Side-chain replacements in an antibody Fv modelled against a DUF6318 protein

An aspartate in a strand of the target, a DUF6318 domain-containing protein from Arthrobacter, draws salt bridges from a neighboring lysine and arginine of the starting antibody Fv. All structures and binding effects here are model predictions, and experiments might show otherwise.

Target: MPKDASLKSQQGLEAFIPYWFETVSYAYETGDLEKIKSITSPECALCNAVFEDISSWTVEERWIVGGKLQVTKIEDRYVQTTSGGYAPYIFFSQEPLSYYSSGSLEGESDGIAEPTLWIPEVHYRAGAWHMVDLARPEGAKE

Starting Fv: VH: EVQLEQSGAELMKPGASVKISCKATGYTSTNSLIEWIKQRPGHSLEWIGEIFPKRGVIYYNEKVKGKVTFTADASSNTAYMQLSSLTSEDSAVYYCARGKDGYDYWGQGTTLTVSS VL: DIELTQSPATLSVTPGDSVSLSCRASQSVSNYLHWYQQKSHESPRLLIKYAKTLASGIPSRFSGSGSGTDFTLSINSVETEDFGVYFCQQRYSIPSTFGGGTKLDIK

Numbering is sequential along each chain. Antibody residues carry the prefix VH or VL, and all others belong to the target. The aspartate is D133, paired with VH K54 and VH R55 in CDR-H2. The site also includes the strand aromatics Y89 and F91 and a loop running from R136 to K141. Each mutant is built on the running best and compared with it.

VH N31K replaces a CDR-H1 asparagine whose backbone hydrogen-bonds to that of E138. Predicted affinity is about the same. The lysine keeps this bond and lies against E138 without forming a salt bridge. A main-chain bond probably depends little on the side chain.

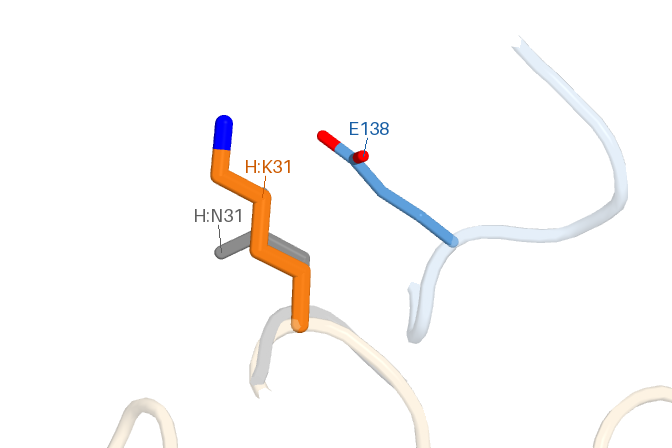
VH N31K beside target E138, with the old side chain in gray, the new one in orange and target residues in blue. Throughout, dashed lines are the polar contacts of just the one model drawn; the text follows the consensus of the predictions, so the two can differ.

VH D101W/VL Y32L replaces a CDR-H3 aspartate that contacts T116 and pairs with R136, and a CDR-L1 tyrosine resting against K73 and F91. Predicted affinity hardly changes. The tryptophan reaches Y89, F91 and L117, while the leucine retains only F91. New nonpolar contact may offset the lost interactions.

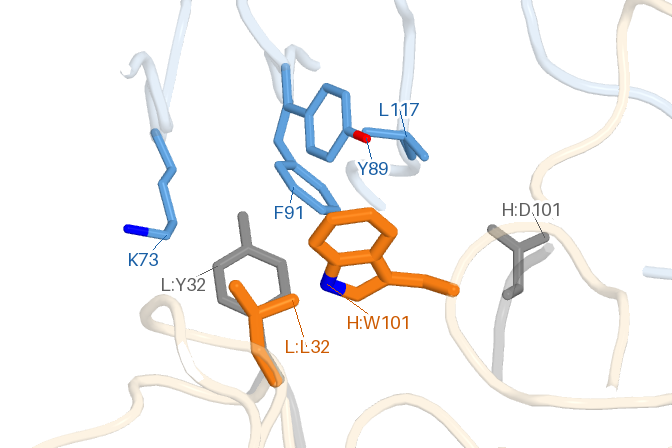
VH D101W/VL Y32L with target K73, Y89, F91 and L117, the old binder overlaid on the new pose.

VH S32D alters a CDR-H1 serine that grazes P137 and E138. The change is computed to be roughly neutral. The aspartate meets both more fully and hydrogen-bonds to the E138 backbone, while VH K100 gains a salt bridge to E138. Burying a carboxylate near a glutamate may cancel these gains.

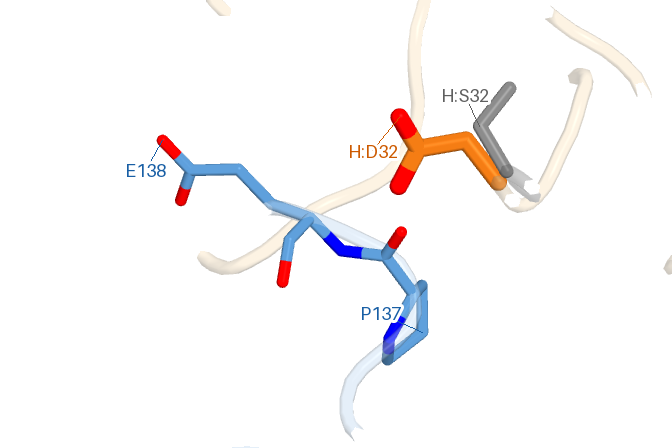
VH S32D with target P137 and E138.

VH V57A/VL Y32L shortens a CDR-H2 valine in light contact with T81 and A87, and again replaces the tyrosine lying against K73 and F91. Predicted affinity falls. The leucine keeps both partners, but the alanine only brushes A87, and VH R55 loses its backbone bond to T82. A loosened CDR-H2 is a plausible cause, though neither replacement is tested alone.

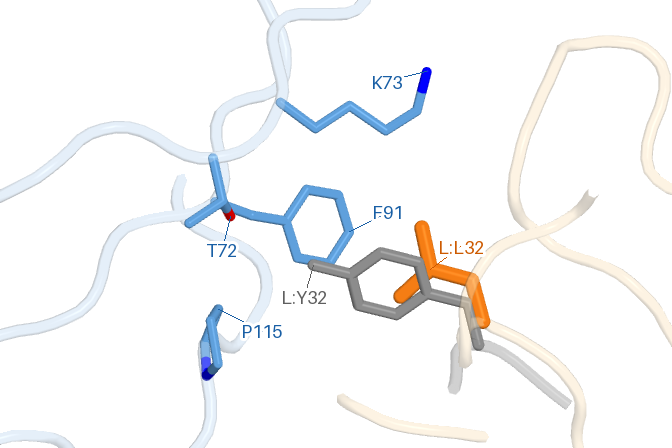
VL Y32L with target T72, K73, F91 and P115.

VH L33V/Y59W changes a CDR-H1 leucine touching P137 and a CDR-H2 tyrosine touching R77 and Y89. The pair is computed to be unfavorable. The valine still reaches P137, and the tryptophan adds E75 and D76, while VH D101 leaves T116. These largely preserved or expanded contacts do not explain the result.

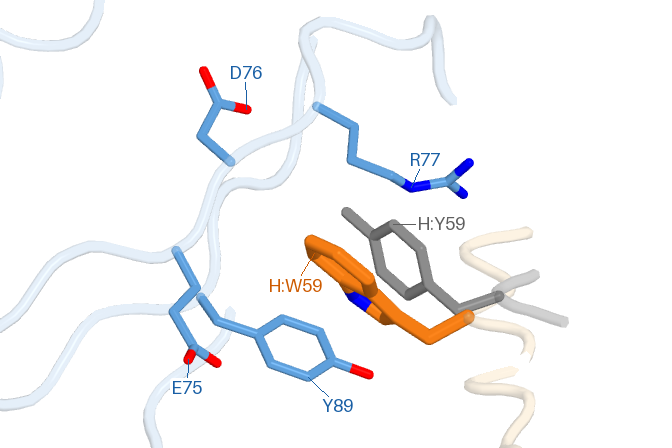
VH Y59W with target E75, D76, R77 and Y89.

VH V57I/VL S30E lengthens the valine near T81 and A87 and replaces a CDR-L1 serine that has no stable target contact. Predicted affinity rises, and this mutant becomes the running best. The isoleucine settles against T81, while the glutamate stays free of the target. VH F52 and VH K54 gain A135, VH L33 moves from P137 to Y89, and VH D101 loses its R136 salt bridge and its hold on T116. Better filling near T81 may reseat the heavy chain, although a contribution from the glutamate cannot be excluded.

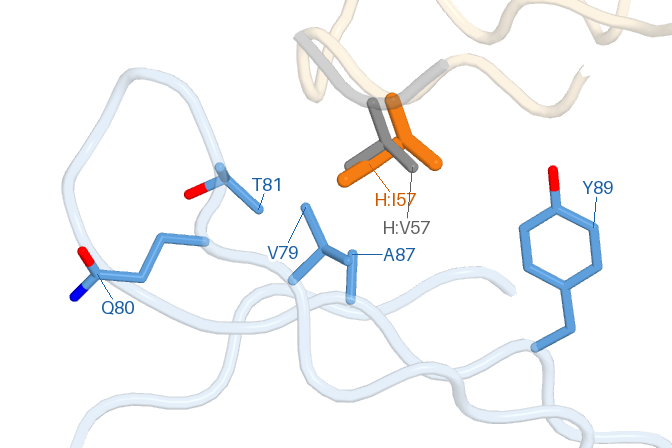
VH V57I with target V79, Q80, T81, A87 and Y89.

VH L33F/VL Y32M replaces the leucine now against Y89 and the tyrosine, which here hydrogen-bonds to T72 and contacts K73, F91 and P115. Predicted affinity is far lower. No reliable binding arrangement emerges, so new contacts cannot be read. Phenylalanine might crowd the interface, and methionine lacks the tyrosine's ring and hydroxyl, but both explanations are conjecture.

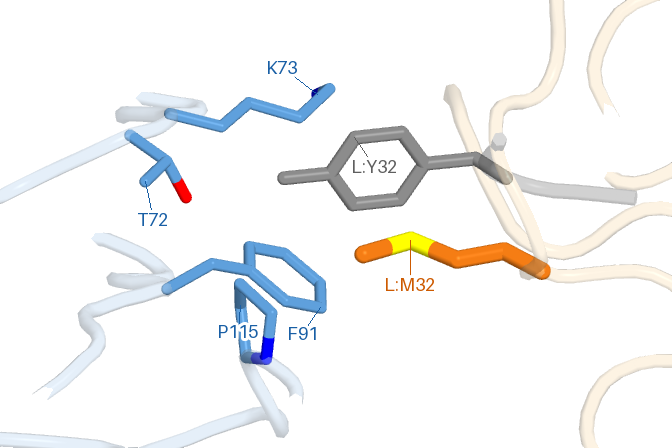
VL Y32M with target T72, K73, F91 and P115.

VH N31V/K100L replaces the asparagine, now skimming the loop around E138, and a CDR-H3 lysine salt-bridged to E138. Predicted affinity is lower. The valine makes no lasting contact, and the leucine lies along R136, P137 and E138. VH D101 regains R136, but the contacts gained with Y89 and A135 disappear. Nonpolar side chains may suit this charged loop poorly and shift the heavy chain.

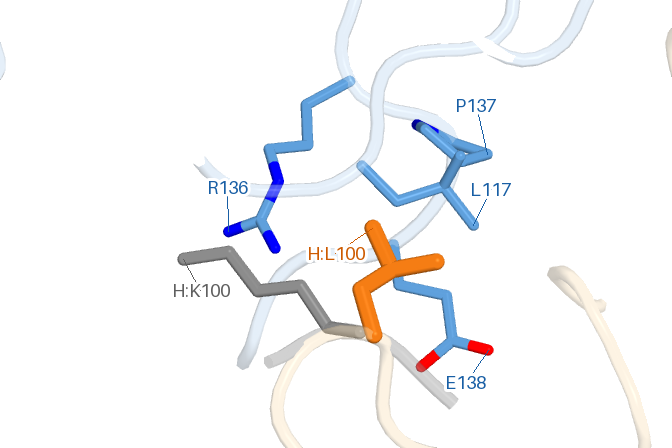
VH K100L with target L117, R136, P137 and E138.

VH S32T/G56S enlarges the serine bordering P137, E138 and G139 and a CDR-H2 glycine close to T82. The combination is computed to be strongly unfavorable. Both new residues remain marginal, but VH R55 loses T81 and its backbone bond to T82. Glycine permits turn conformations that other residues resist, so the serine may distort CDR-H2, though the threonine could share responsibility.

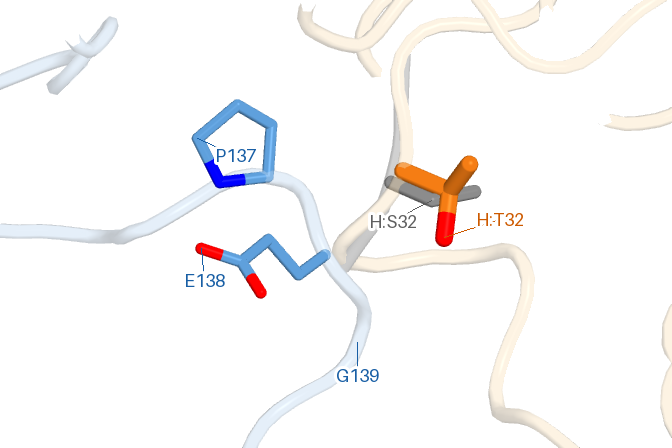
VH S32T with target P137, E138 and G139.

VH I57S replaces the isoleucine resting on T81. Predicted affinity falls. The serine makes only slight contact with A87, while VH L33 loses Y89, VH F52 loses A135 and VL Y32 loses its bond to T72. This single replacement suggests that nonpolar bulk here steadies the wider interface, in agreement with the alanine and isoleucine mutants.

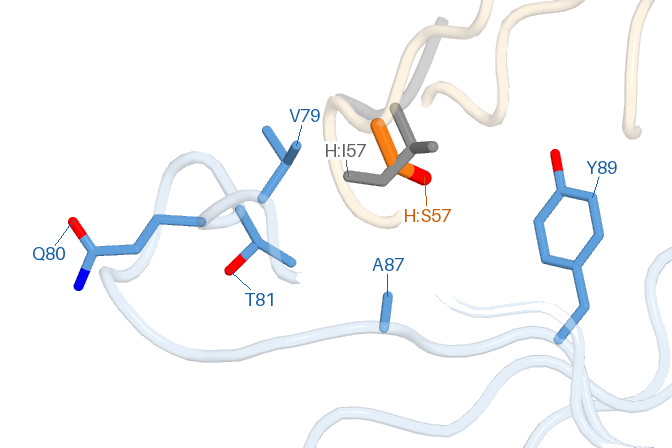
VH I57S with target V79, Q80, T81, A87 and Y89.

VH D101E extends the aspartate, which now only grazes P115, T116 and L117. The replacement is computed to be favorable and joins the running best. The glutamate lies against T116 and hydrogen-bonds to the L117 backbone. An extra methylene probably lets the carboxylate reach the strand, outweighing a new approach of like charges between VH E50 and E75.

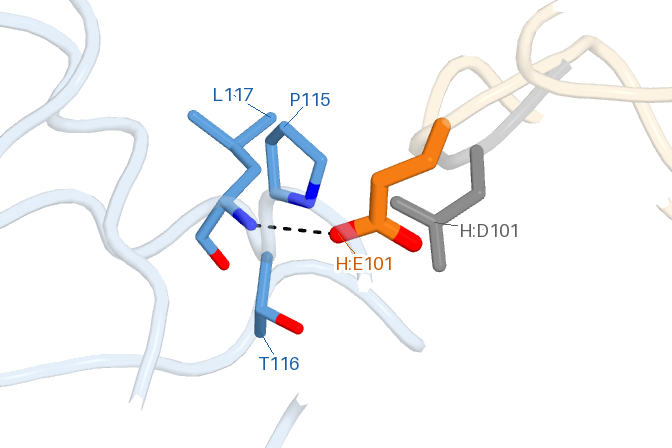
VH D101E with target P115, T116 and L117.

VH K100G/VL I94M removes the lysine paired with E138 and replaces a CDR-L3 isoleucine touching E75 and R77. Predicted affinity is higher, and both replacements are carried forward. The glycine sits loosely near F91 and L117, and the methionine keeps R77. VH Y27 and VH S32 close on E138 and VH L33 gains I119, although VH K54 loses its D133 salt bridge and VH N31 leaves G139. Removing the lysine may let the target loop settle against CDR-H1, where leucine would still take up room, but the methionine's share is unresolved.

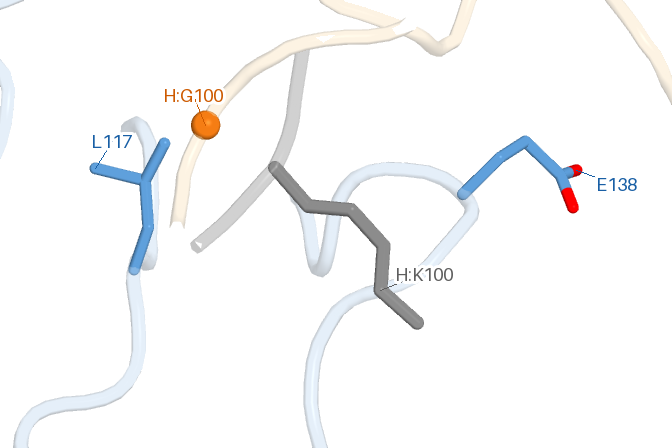
VH K100G with target L117 and E138.

VL Y32G removes the ring that contacts K73, F91 and P115 and the hydroxyl bonded to T72. Predicted affinity falls. The glycine has no persistent contact, and across the interface VH N31 loses its bonds to R136 and E138, though VH K54 recovers D133. The side chain probably helps orient the whole Fv. Leucine, tolerated in one earlier pair, at least preserved contact with F91.

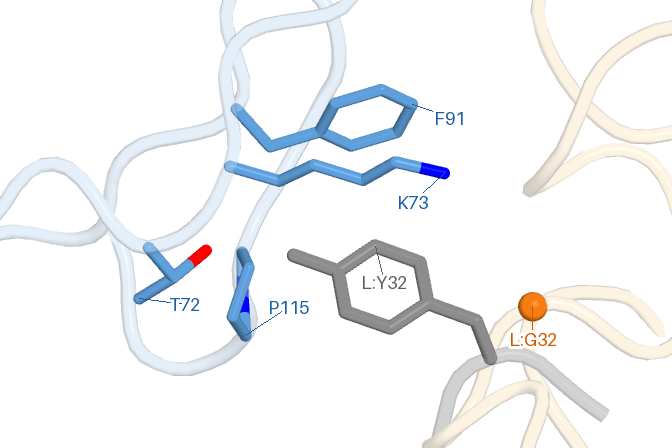
VL Y32G with target T72, K73, F91 and P115.

VH Y27F removes the hydroxyl from a CDR-H1 tyrosine lying against E138. Predicted affinity is essentially unchanged, and the tyrosine is retained. Phenylalanine makes the same contact, and VH T28 gains a backbone hydrogen bond to E138. The hydroxyl appears dispensable.

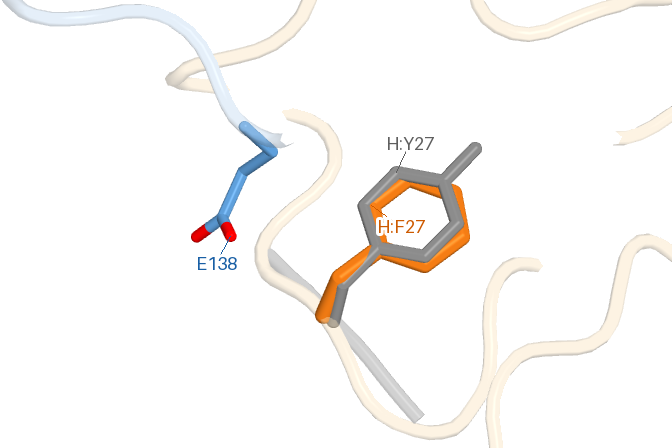
VH Y27F with target E138.

VH Y27G/VL Y50D removes that ring beside E138 and replaces a CDR-L2 tyrosine that contacts E114 and P115 and hydrogen-bonds to the P115 backbone. The pair is computed to be unfavorable. The glycine loses touch with the target, the aspartate only skims P115, and VH L33 leaves Y89 and I119. A new salt bridge from VH E101 to R136 does not compensate. Loss of either ring, or an acid placed near E114, could be responsible.

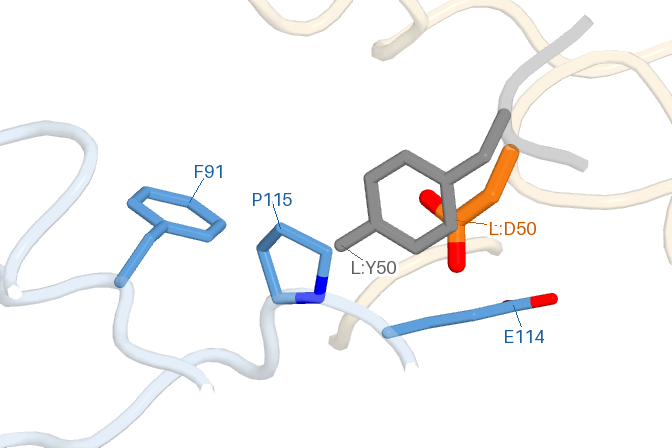
VL Y50D with target F91, E114 and P115.

The best design overall carries VH V57I/K100G/D101E and VL S30E/I94M. Its predicted affinity is far higher than that of the starting Fv, and its interface is modelled with confidence.

Final Fv: VH: EVQLEQSGAELMKPGASVKISCKATGYTSTNSLIEWIKQRPGHSLEWIGEIFPKRGIIYYNEKVKGKVTFTADASSNTAYMQLSSLTSEDSAVYYCARGGEGYDYWGQGTTLTVSS VL: DIELTQSPATLSVTPGDSVSLSCRASQSVENYLHWYQQKSHESPRLLIKYAKTLASGIPSRFSGSGSGTDFTLSINSVETEDFGVYFCQQRYSMPSTFGGGTKLDIK

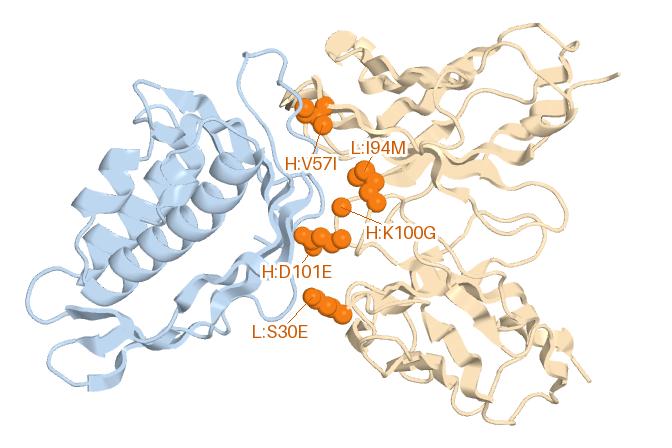
The final complex, with the target in pale blue, the Fv in pale orange and side chains that differ from the start as orange spheres.

The predictions favor a binder that combines close packing with hydrogen bonds to the target's backbone. VH R55, never varied, pairs with D133 and bonds to the main chain of T82, I119 and P120, while VH F52 covers I119, A135 and P137. Single replacements support a branched nonpolar side chain at VH 57, against V79, T81 and Y89; a glutamate at VH 101, long enough to reach T116 and L117; and a large side chain at VL 32, where tyrosine spans T72, K73, F91 and P115. Either tyrosine or phenylalanine serves at VH 27 beside E138.

Paired replacements give weaker support for leucine at VH 33, glycine at VH 56 and VH 100, tyrosine at VH 59 and VL 50, and methionine at VL 94. The predictions argue against shrinking VH 57 or VL 32, disturbing the CDR-H2 turn, or placing nonpolar side chains at both VH 31 and VH 100. Added contacts alone are a poor guide, since salt bridges to R136 or E138 appear in mutants with lower predicted affinity and are absent from the best design.